# Designing a minibinder for a Sphingomonas BLUF protein

The target is a BLUF domain-containing protein from Sphingomonas.

Target sequence: MTLKSLTYTSLASLDLTGADVDAILAKARELNALDGITGLLVFNGTRFLQIIEGSPPAIDDLVNRLRRDPRHSAFEIRDEREIEDRMFADWSMELVRVSTDRIDARETVSRQLPDAVPDDVHQRLVTMTENISGNIDMRS

Starting binder: SESEEMLRLVRENIDIFLRIGRKVNEVREEQGINDFKELVKKVEEGLDEEDLKYFKKVVALAEKRADESGDQEEGLNYLLKVFLHAEEFARQ

In silico complex, binder last:
Amino acid sequence: MTLKSLTYTSLASLDLTGADVDAILAKARELNALDGITGLLVFNGTRFLQIIEGSPPAIDDLVNRLRRDPRHSAFEIRDEREIEDRMFADWSMELVRVSTDRIDARETVSRQLPDAVPDDVHQRLVTMTENISGNIDMRS
Amino acid sequence: SESEEMLRLVRENIDIFLRIGRKVNEVREEQGINDFKELVKKVEEGLDEEDLKYFKKVVALAEKRADESGDQEEGLNYLLKVFLHAEEFARQ
Repeated sequence: MTLKSLTYTSLASLDLTGADVDAILAKARELNALDGITGLLVFNGTRFLQIIEGSPPAIDDLVNRLRRDPRHSAFEIRDEREIEDRMFADWSMELVRVSTDRIDARETVSRQLPDAVPDDVHQRLVTMTENISGNIDMRS
Repeated sequence: SESEEMLRLVRENIDIFLRIGRKVNEVREEQGINDFKELVKKVEEGLDEEDLKYFKKVVALAEKRADESGDQEEGLNYLLKVFLHAEEFARQ
């Protein structure tokens, strides 16, 4: 059975609170369990980073819903790949809250990633977490 | 709503918000200040009269968020959203 893994970043809407994020997580866990989606959501107070995995149709449908969700903007796919085995099999969705401090955020995510996550994906997620926490214009 | 009004203020005054955002980032990164109240104090010390007026408008809303939630991090997050992501909000 073919699985799709997709990673995106986005900007939380201005009025979104930490309590709103908790409610989003609770609902996501219910829906993702029904749709066979697993993954990780990182939130640093201003930006989201999420990696999701499941059947291609389930992921495609979820991405369509995420693009239309007014609770965030600046939706950008950072990675999309076919995988053979789940990296987050035990998590219908797990939330990792990180500080805006780049080093602390990197360390927090690194500690919480499952062993099943391959080294290249691990490094990409850690680097992406650091980048969303920096908040500096990345123009060269 | 308050959020819509703030986004309009950002769009109409984008150069001011970007200038303040650079100062916010400078204080955070160079001085290592991540506490909400300390950040506000240090940024205010570095702003001219024009920029300060806009900064204080955002701080008032950020403080309201912190007070209503009982969590200073909610205030910090609001302030960082407005000033460090102003350009992205202006495009919306």

All structures and effects on binding here come from computer prediction, not laboratory measurement.

## The binder's helix 4 and its neighbours

The binder's Tyr78 rests against target Leu14, and its Gln92 hydrogen-bonds to target Ser73. Is Tyr78Leu+Gln92Phe a weaker or stronger partner than the parent, the best design so far?

Weaker, the prediction says. Leu78 still reaches Leu14, but Phe92 finds no lasting contact. Losing the polar link to Ser73 may contribute.

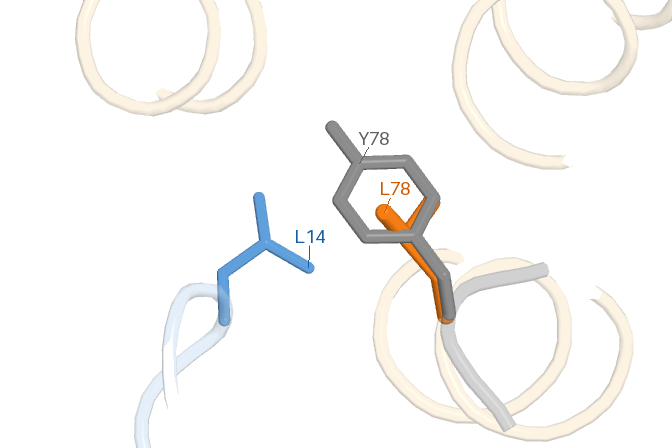
Tyr78Leu beside target Leu14, with the old side chain gray, the new one orange and target residues blue. These views use one predicted model apiece and draw its polar contacts as dashes; some don't hold up in repeat predictions, and the text doesn't count them.

Binder Asn25 grazes target Ile136, while binder Asn77 lies against target Gly45. Does Asn25Ser+Asn77Phe bind more tightly than the parent?

No, it is predicted to bind about as tightly. Ser25 brushes target Met138, and Phe77 stays on Gly45, so the aromatic ring seems tolerated without adding much.

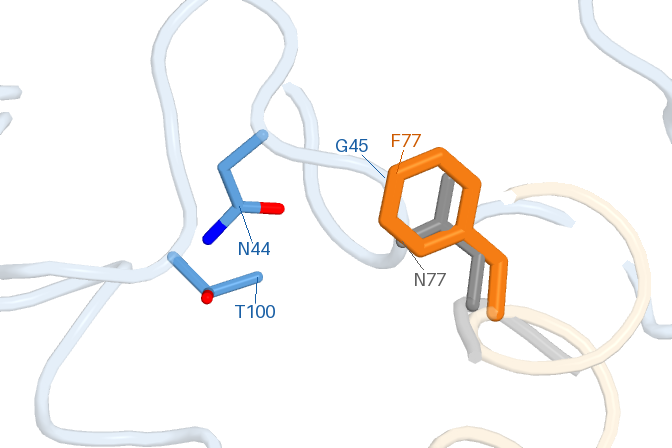
Asn77Phe with target Asn44, Gly45 and Thr100.

Binder Leu80 touches target Thr100. Binder Lys81 hydrogen-bonds to the backbone of target Ser13, Leu14 and Leu16, and leans on Leu14 and Thr46. Does Leu80Ile+Lys81Asp favour or disfavour binding?

It strongly disfavours predicted binding, and no reliable complex emerges. Aspartate probably lacks both lysine's ability to donate hydrogen bonds and the greasy length to compensate, though Ile80 may share the blame.

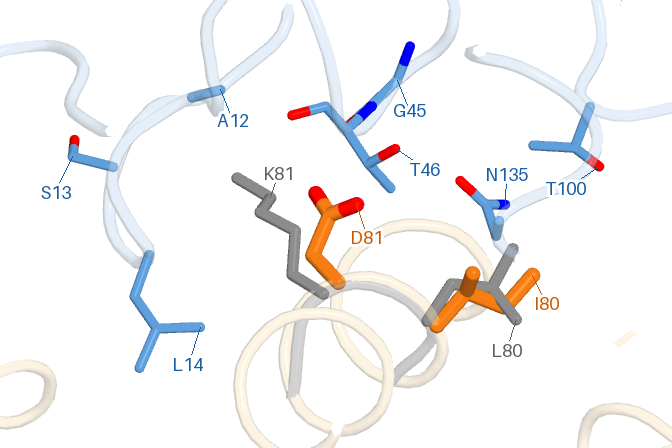
Leu80Ile+Lys81Asp laid onto the parent's pose, near target Ser13, Leu14, Thr46 and Thr100.

Return to binder Asn77, on target Gly45, and binder Gln92, bonded to target Ser73. Does Asn77Met+Gln92Ile gain or lose affinity?

It loses predicted affinity. Met77 keeps the Gly45 contact, whereas Ile92 has no stable partner, which again casts suspicion on replacing the glutamine.

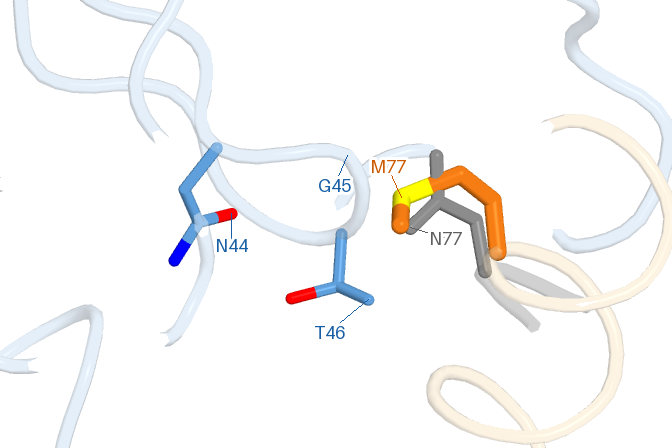
Asn77Met with target Asn44, Gly45 and Thr46.

From helix 3, binder Arg65 hydrogen-bonds to the backbone of target Leu14 and touches Asp15. With Arg65Ser+Gln92Leu, which also replaces target Ser73's partner, is the complex more or less stable?

Less stable, as modelled. Ser65 seems too short to reach the target, and Leu92 touches Ser73 without a hydrogen bond. Either loss could matter.

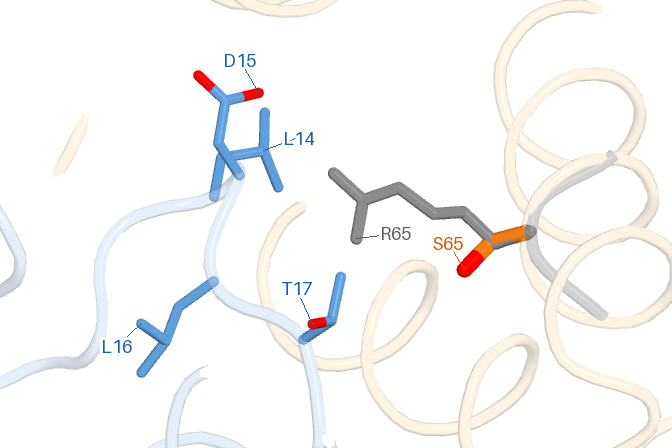
Arg65Ser with target Leu14, Asp15, Leu16 and Thr17.

Binder Asn77 and Tyr78 cover target Gly45 and Leu14, respectively. Is Asn77Ser+Tyr78Arg a weaker or stronger partner?

Much weaker, by prediction, with no dependable placement of the binder. A charge beside hydrophobic Leu14 is a plausible cause, but the serine's effect cannot be separated.

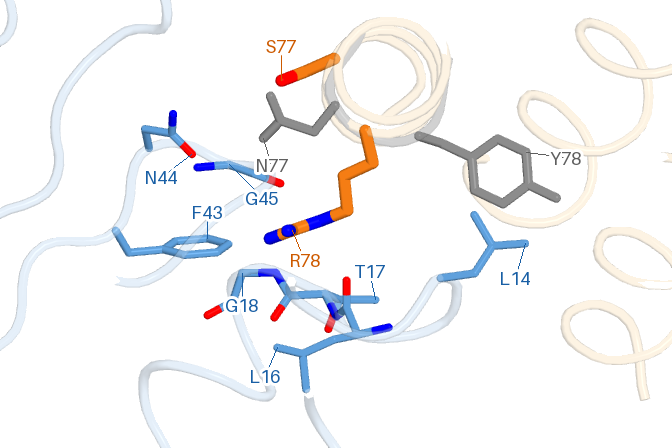
Asn77Ser+Tyr78Arg laid onto the parent's pose, near target Leu14, Leu16 and Gly45.

## The patches at target Thr17, Thr46 and Thr100

Binder Arg28, in helix 1, hydrogen-bonds to target Thr100, including its backbone. Binder Glu74, in helix 4, touches target Thr17 and bonds to the Gly18 backbone. Does Arg28Lys+Glu74Arg bind more tightly than the parent?

No, far less tightly in the model. Lys28 bonds to the backbone of target Thr100 and Ser133, while Arg74 keeps Thr17 but loses Gly18. Glutamate can accept a hydrogen bond from a backbone amide and arginine's side chain cannot, so the charge reversal is the likelier culprit.

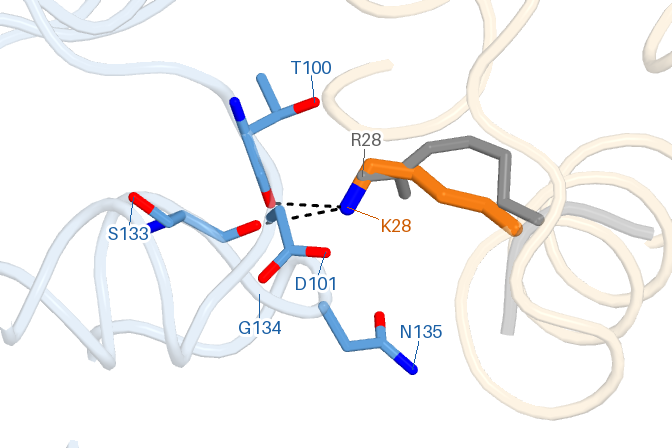
Arg28Lys with target Thr100, Asp101 and Ser133.

Binder Glu74 holds target Thr17 and Gly18, and binder Leu80 meets target Thr100. Does Glu74Ser+Leu80Phe favour or disfavour binding?

It disfavours computed binding. Phe80 remains on Thr100, but Ser74 falls out of contact. This trial too suggests that the glutamate's link to Gly18 is useful.

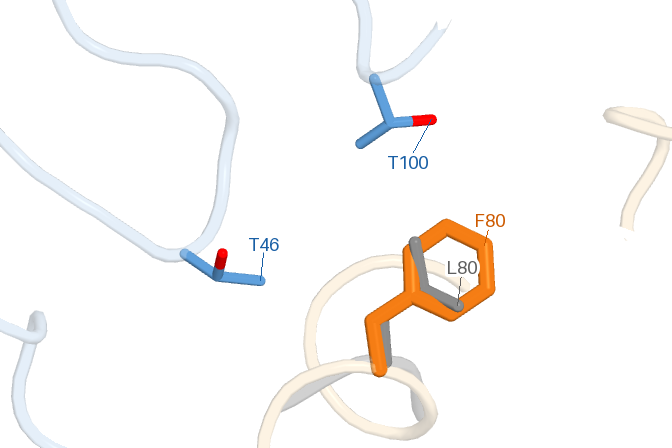
Leu80Phe with target Thr46 and Thr100.

Binder Leu61, in helix 3, has no regular target contact, whereas binder Lys81 bonds to the target backbone around Leu14. Does Leu61Ala+Lys81Ile gain or lose affinity?

It gains predicted affinity and becomes the parent. Ala61 stays off the interface, while Ile81 nestles against target Leu11, Ala12, Leu14 and Thr46. Hydrophobic packing may outweigh lysine's hydrogen bonds, since burying a charge is costly, although Ala61 could help indirectly. Binder Gln92 also loses its bond to target Ser73, so that bond appears dispensable.

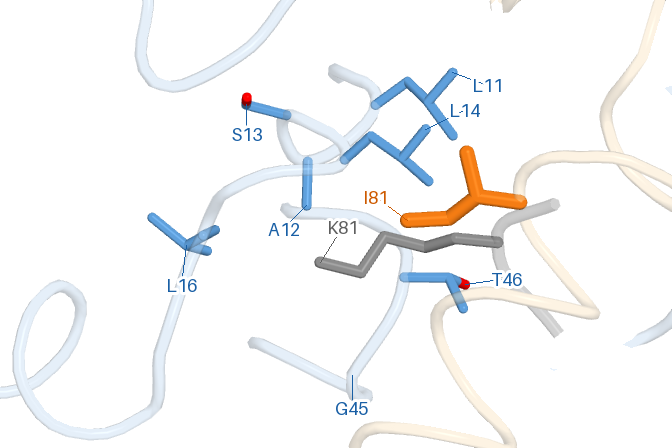
Lys81Ile with target Leu11, Ala12, Leu14 and Thr46.

## Around target Asn135 and Arg47

In this parent, binder Asn25 hydrogen-bonds to target Asn135, and binder Gln92 rests on target Ser73. With Asn25Ser+Gln92Tyr, is the complex more or less stable?

Less stable, the calculation suggests. Ser25 shifts to target Ile136, Tyr92 makes no lasting contact, and binder His85 loses its bonds to target Thr46 and Arg47. Asn25Ser seemed harmless earlier, but it had no Asn135 bond to lose then, so either substitution could be responsible.

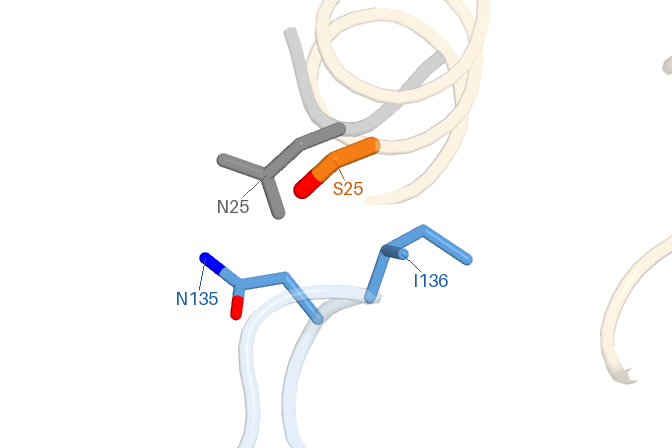
Asn25Ser with target Asn135 and Ile136.

Binder Leu84 touches target Asn135. Binder Glu88 forms a salt bridge with target Arg47 and contacts Ala74, but sits near the like-charged Asp137. Is Leu84Phe+Glu88Gln a weaker or stronger partner?

Apparently neither, in the prediction, so the parent stays. The binder shifts, and Phe84 spreads across target Leu11, Thr46, Arg47, Asn135 and Ile136. Gln88 keeps Ala74, but the salt bridge and binder His85's hydrogen bonds disappear. Wider packing and relief of repulsion may just offset those losses.

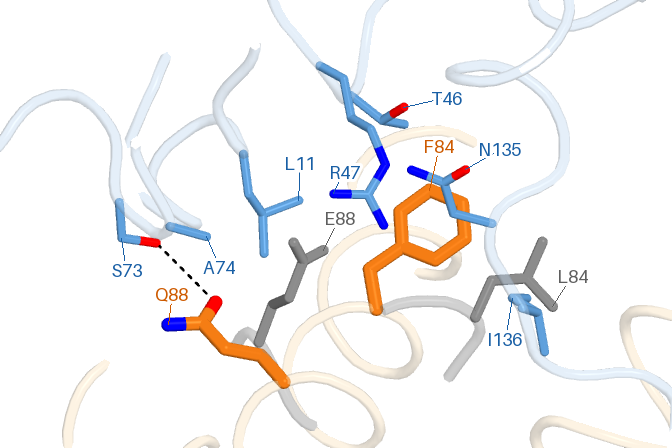
Leu84Phe+Glu88Gln with the old binder laid onto the new pose, near target Leu11, Arg47, Ala74 and Asn135.

## The rim of the interface

Binder Arg28 hydrogen-bonds to target Thr100, while binder Ser69, in helix 3, makes no consistent contact. Does Arg28Lys+Ser69Gln bind more tightly than the parent?

Yes, it is predicted to, and both substitutions carry forward. Lys28 lies along Thr100 and bonds to its backbone. The longer Gln69 reaches target Thr17, as does binder Glu74, perhaps securing that edge. Lys28's presence here strengthens the suspicion that Glu74Arg caused the earlier drop, though the parent differs.

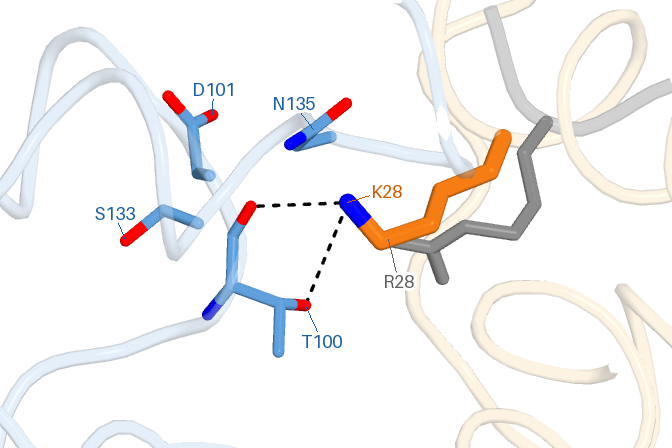
Arg28Lys with target Thr100, Asp101, Ser133 and Asn135.

Binder Glu29, in helix 1, forms a salt bridge with target Arg102, and binder Gln92 now only skims target Ser73. Does Glu29Gly+Gln92Phe favour or disfavour binding?

It heavily disfavours modelled binding. Neither new residue holds onto the target. Glycine removes the charge pair and may loosen the helix, plausibly adding to any cost of Phe92.

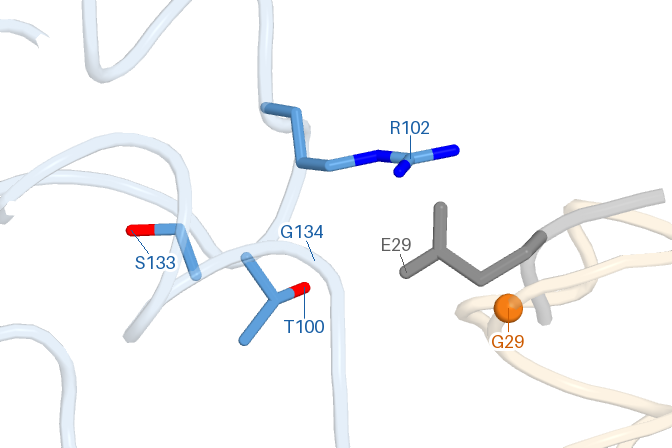
Glu29Gly with target Thr100, Arg102 and Ser133.

Asn34, in a binder loop, lightly brushes target Thr100 and Asp101, and binder Asn77 still meets target Gly45. Does Asn34Asp+Asn77Gln gain or lose affinity?

It loses a great deal of predicted affinity, and no trustworthy pose is found. Asp34 might repel Asp101. Size alone is unlikely to explain an effect of Gln77, since phenylalanine was accommodated there earlier.

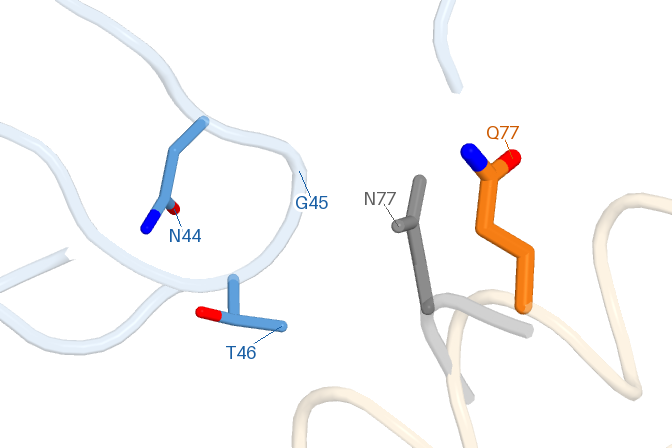
Asn77Gln laid onto the parent's pose, near target Asn44, Gly45 and Thr46.

Binder Asn34 sits at the fringe of target Thr100 and Asp101, while binder Glu73, in helix 4, has no settled contact. With Asn34Tyr+Glu73Gln, is the complex more or less stable?

More stable, as computed, making this the new parent. Tyr34 lies against both target residues, and binder Lys28 adds a bond to the target's Ser133 backbone. The broad, uncharged ring probably covers this patch better. Gln73 makes no contact, but removing a negative charge could also help.

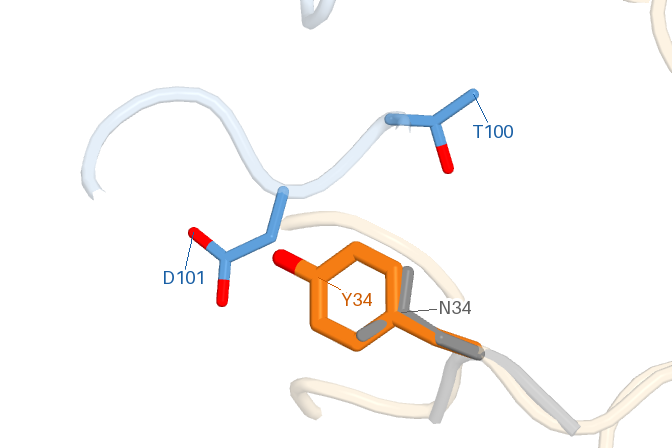
Asn34Tyr with target Thr100 and Asp101.

Binder Gln69 touches target Thr17, and binder Glu88 pairs with target Arg47 while contacting Ala74. Is Gln69His+Glu88Val a weaker or stronger partner?

Weaker, it appears from the model. His69 keeps Thr17, and Val88 touches target Ala74 and Met138. However, the Arg47 salt bridge is gone, as is the one binder Arg65 has by now formed with target Asp15. The added greasy contact apparently cannot replace them.

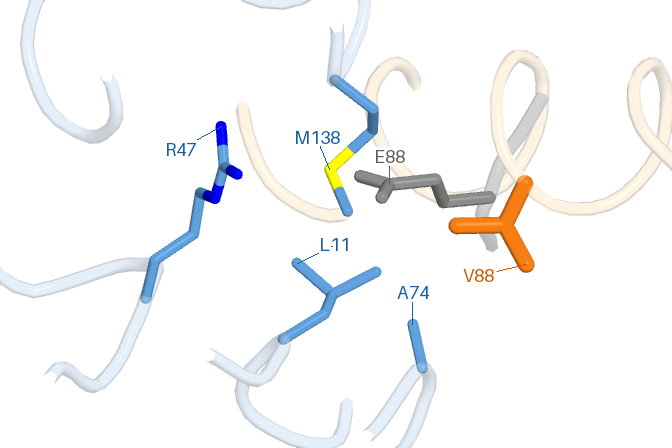
Glu88Val with target Leu11, Arg47, Ala74 and Met138.

## What this target wants

The best design carries Arg28Lys+Asn34Tyr+Leu61Ala+Ser69Gln+Glu73Gln+Lys81Ile. Its predicted binding is far better than the starting binder's, and its interface is modelled with confidence.

Final binder: SESEEMLRLVRENIDIFLRIGRKVNEVKEEQGIYDFKELVKKVEEGLDEEDLKYFKKVVAAAEKRADEQGDQQEGLNYLLIVFLHAEEFARQ

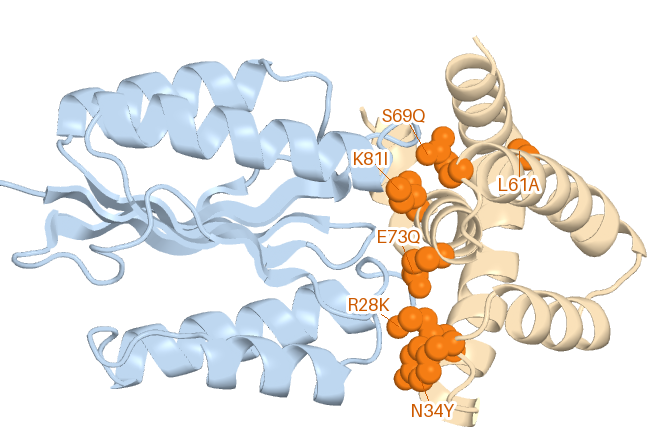
The final complex, with the target pale blue, the binder pale orange and side chains that differ from the start as orange spheres.

The predictions favour a hydrophobic centre, with binder Met6, Tyr78, Ile81, Val82 and Phe89 gathered around target Leu14. Beside them, binder Leu80 covers target Thr46 and Thr100, and binder His85 hydrogen-bonds to target Thr46 and Arg47.

Around that centre they favour complementary charges: binder Glu29 with target Arg102, binder Arg65 with target Asp15, and binder Glu88 with target Arg47. Binder Glu74 and Gln69 suit the target's Thr17–Gly18 edge, while binder Lys28 and an aromatic Tyr34 suit the Thr100 patch.

They argue against aspartate at binder positions 34 or 81, arginine at 74 or 78, and glycine at 29. Hydrophobic or aromatic replacements for binder Gln92 also appear only in variants predicted to be weaker. Because every trial changes a pair of residues, these preferences remain inferences about any single position.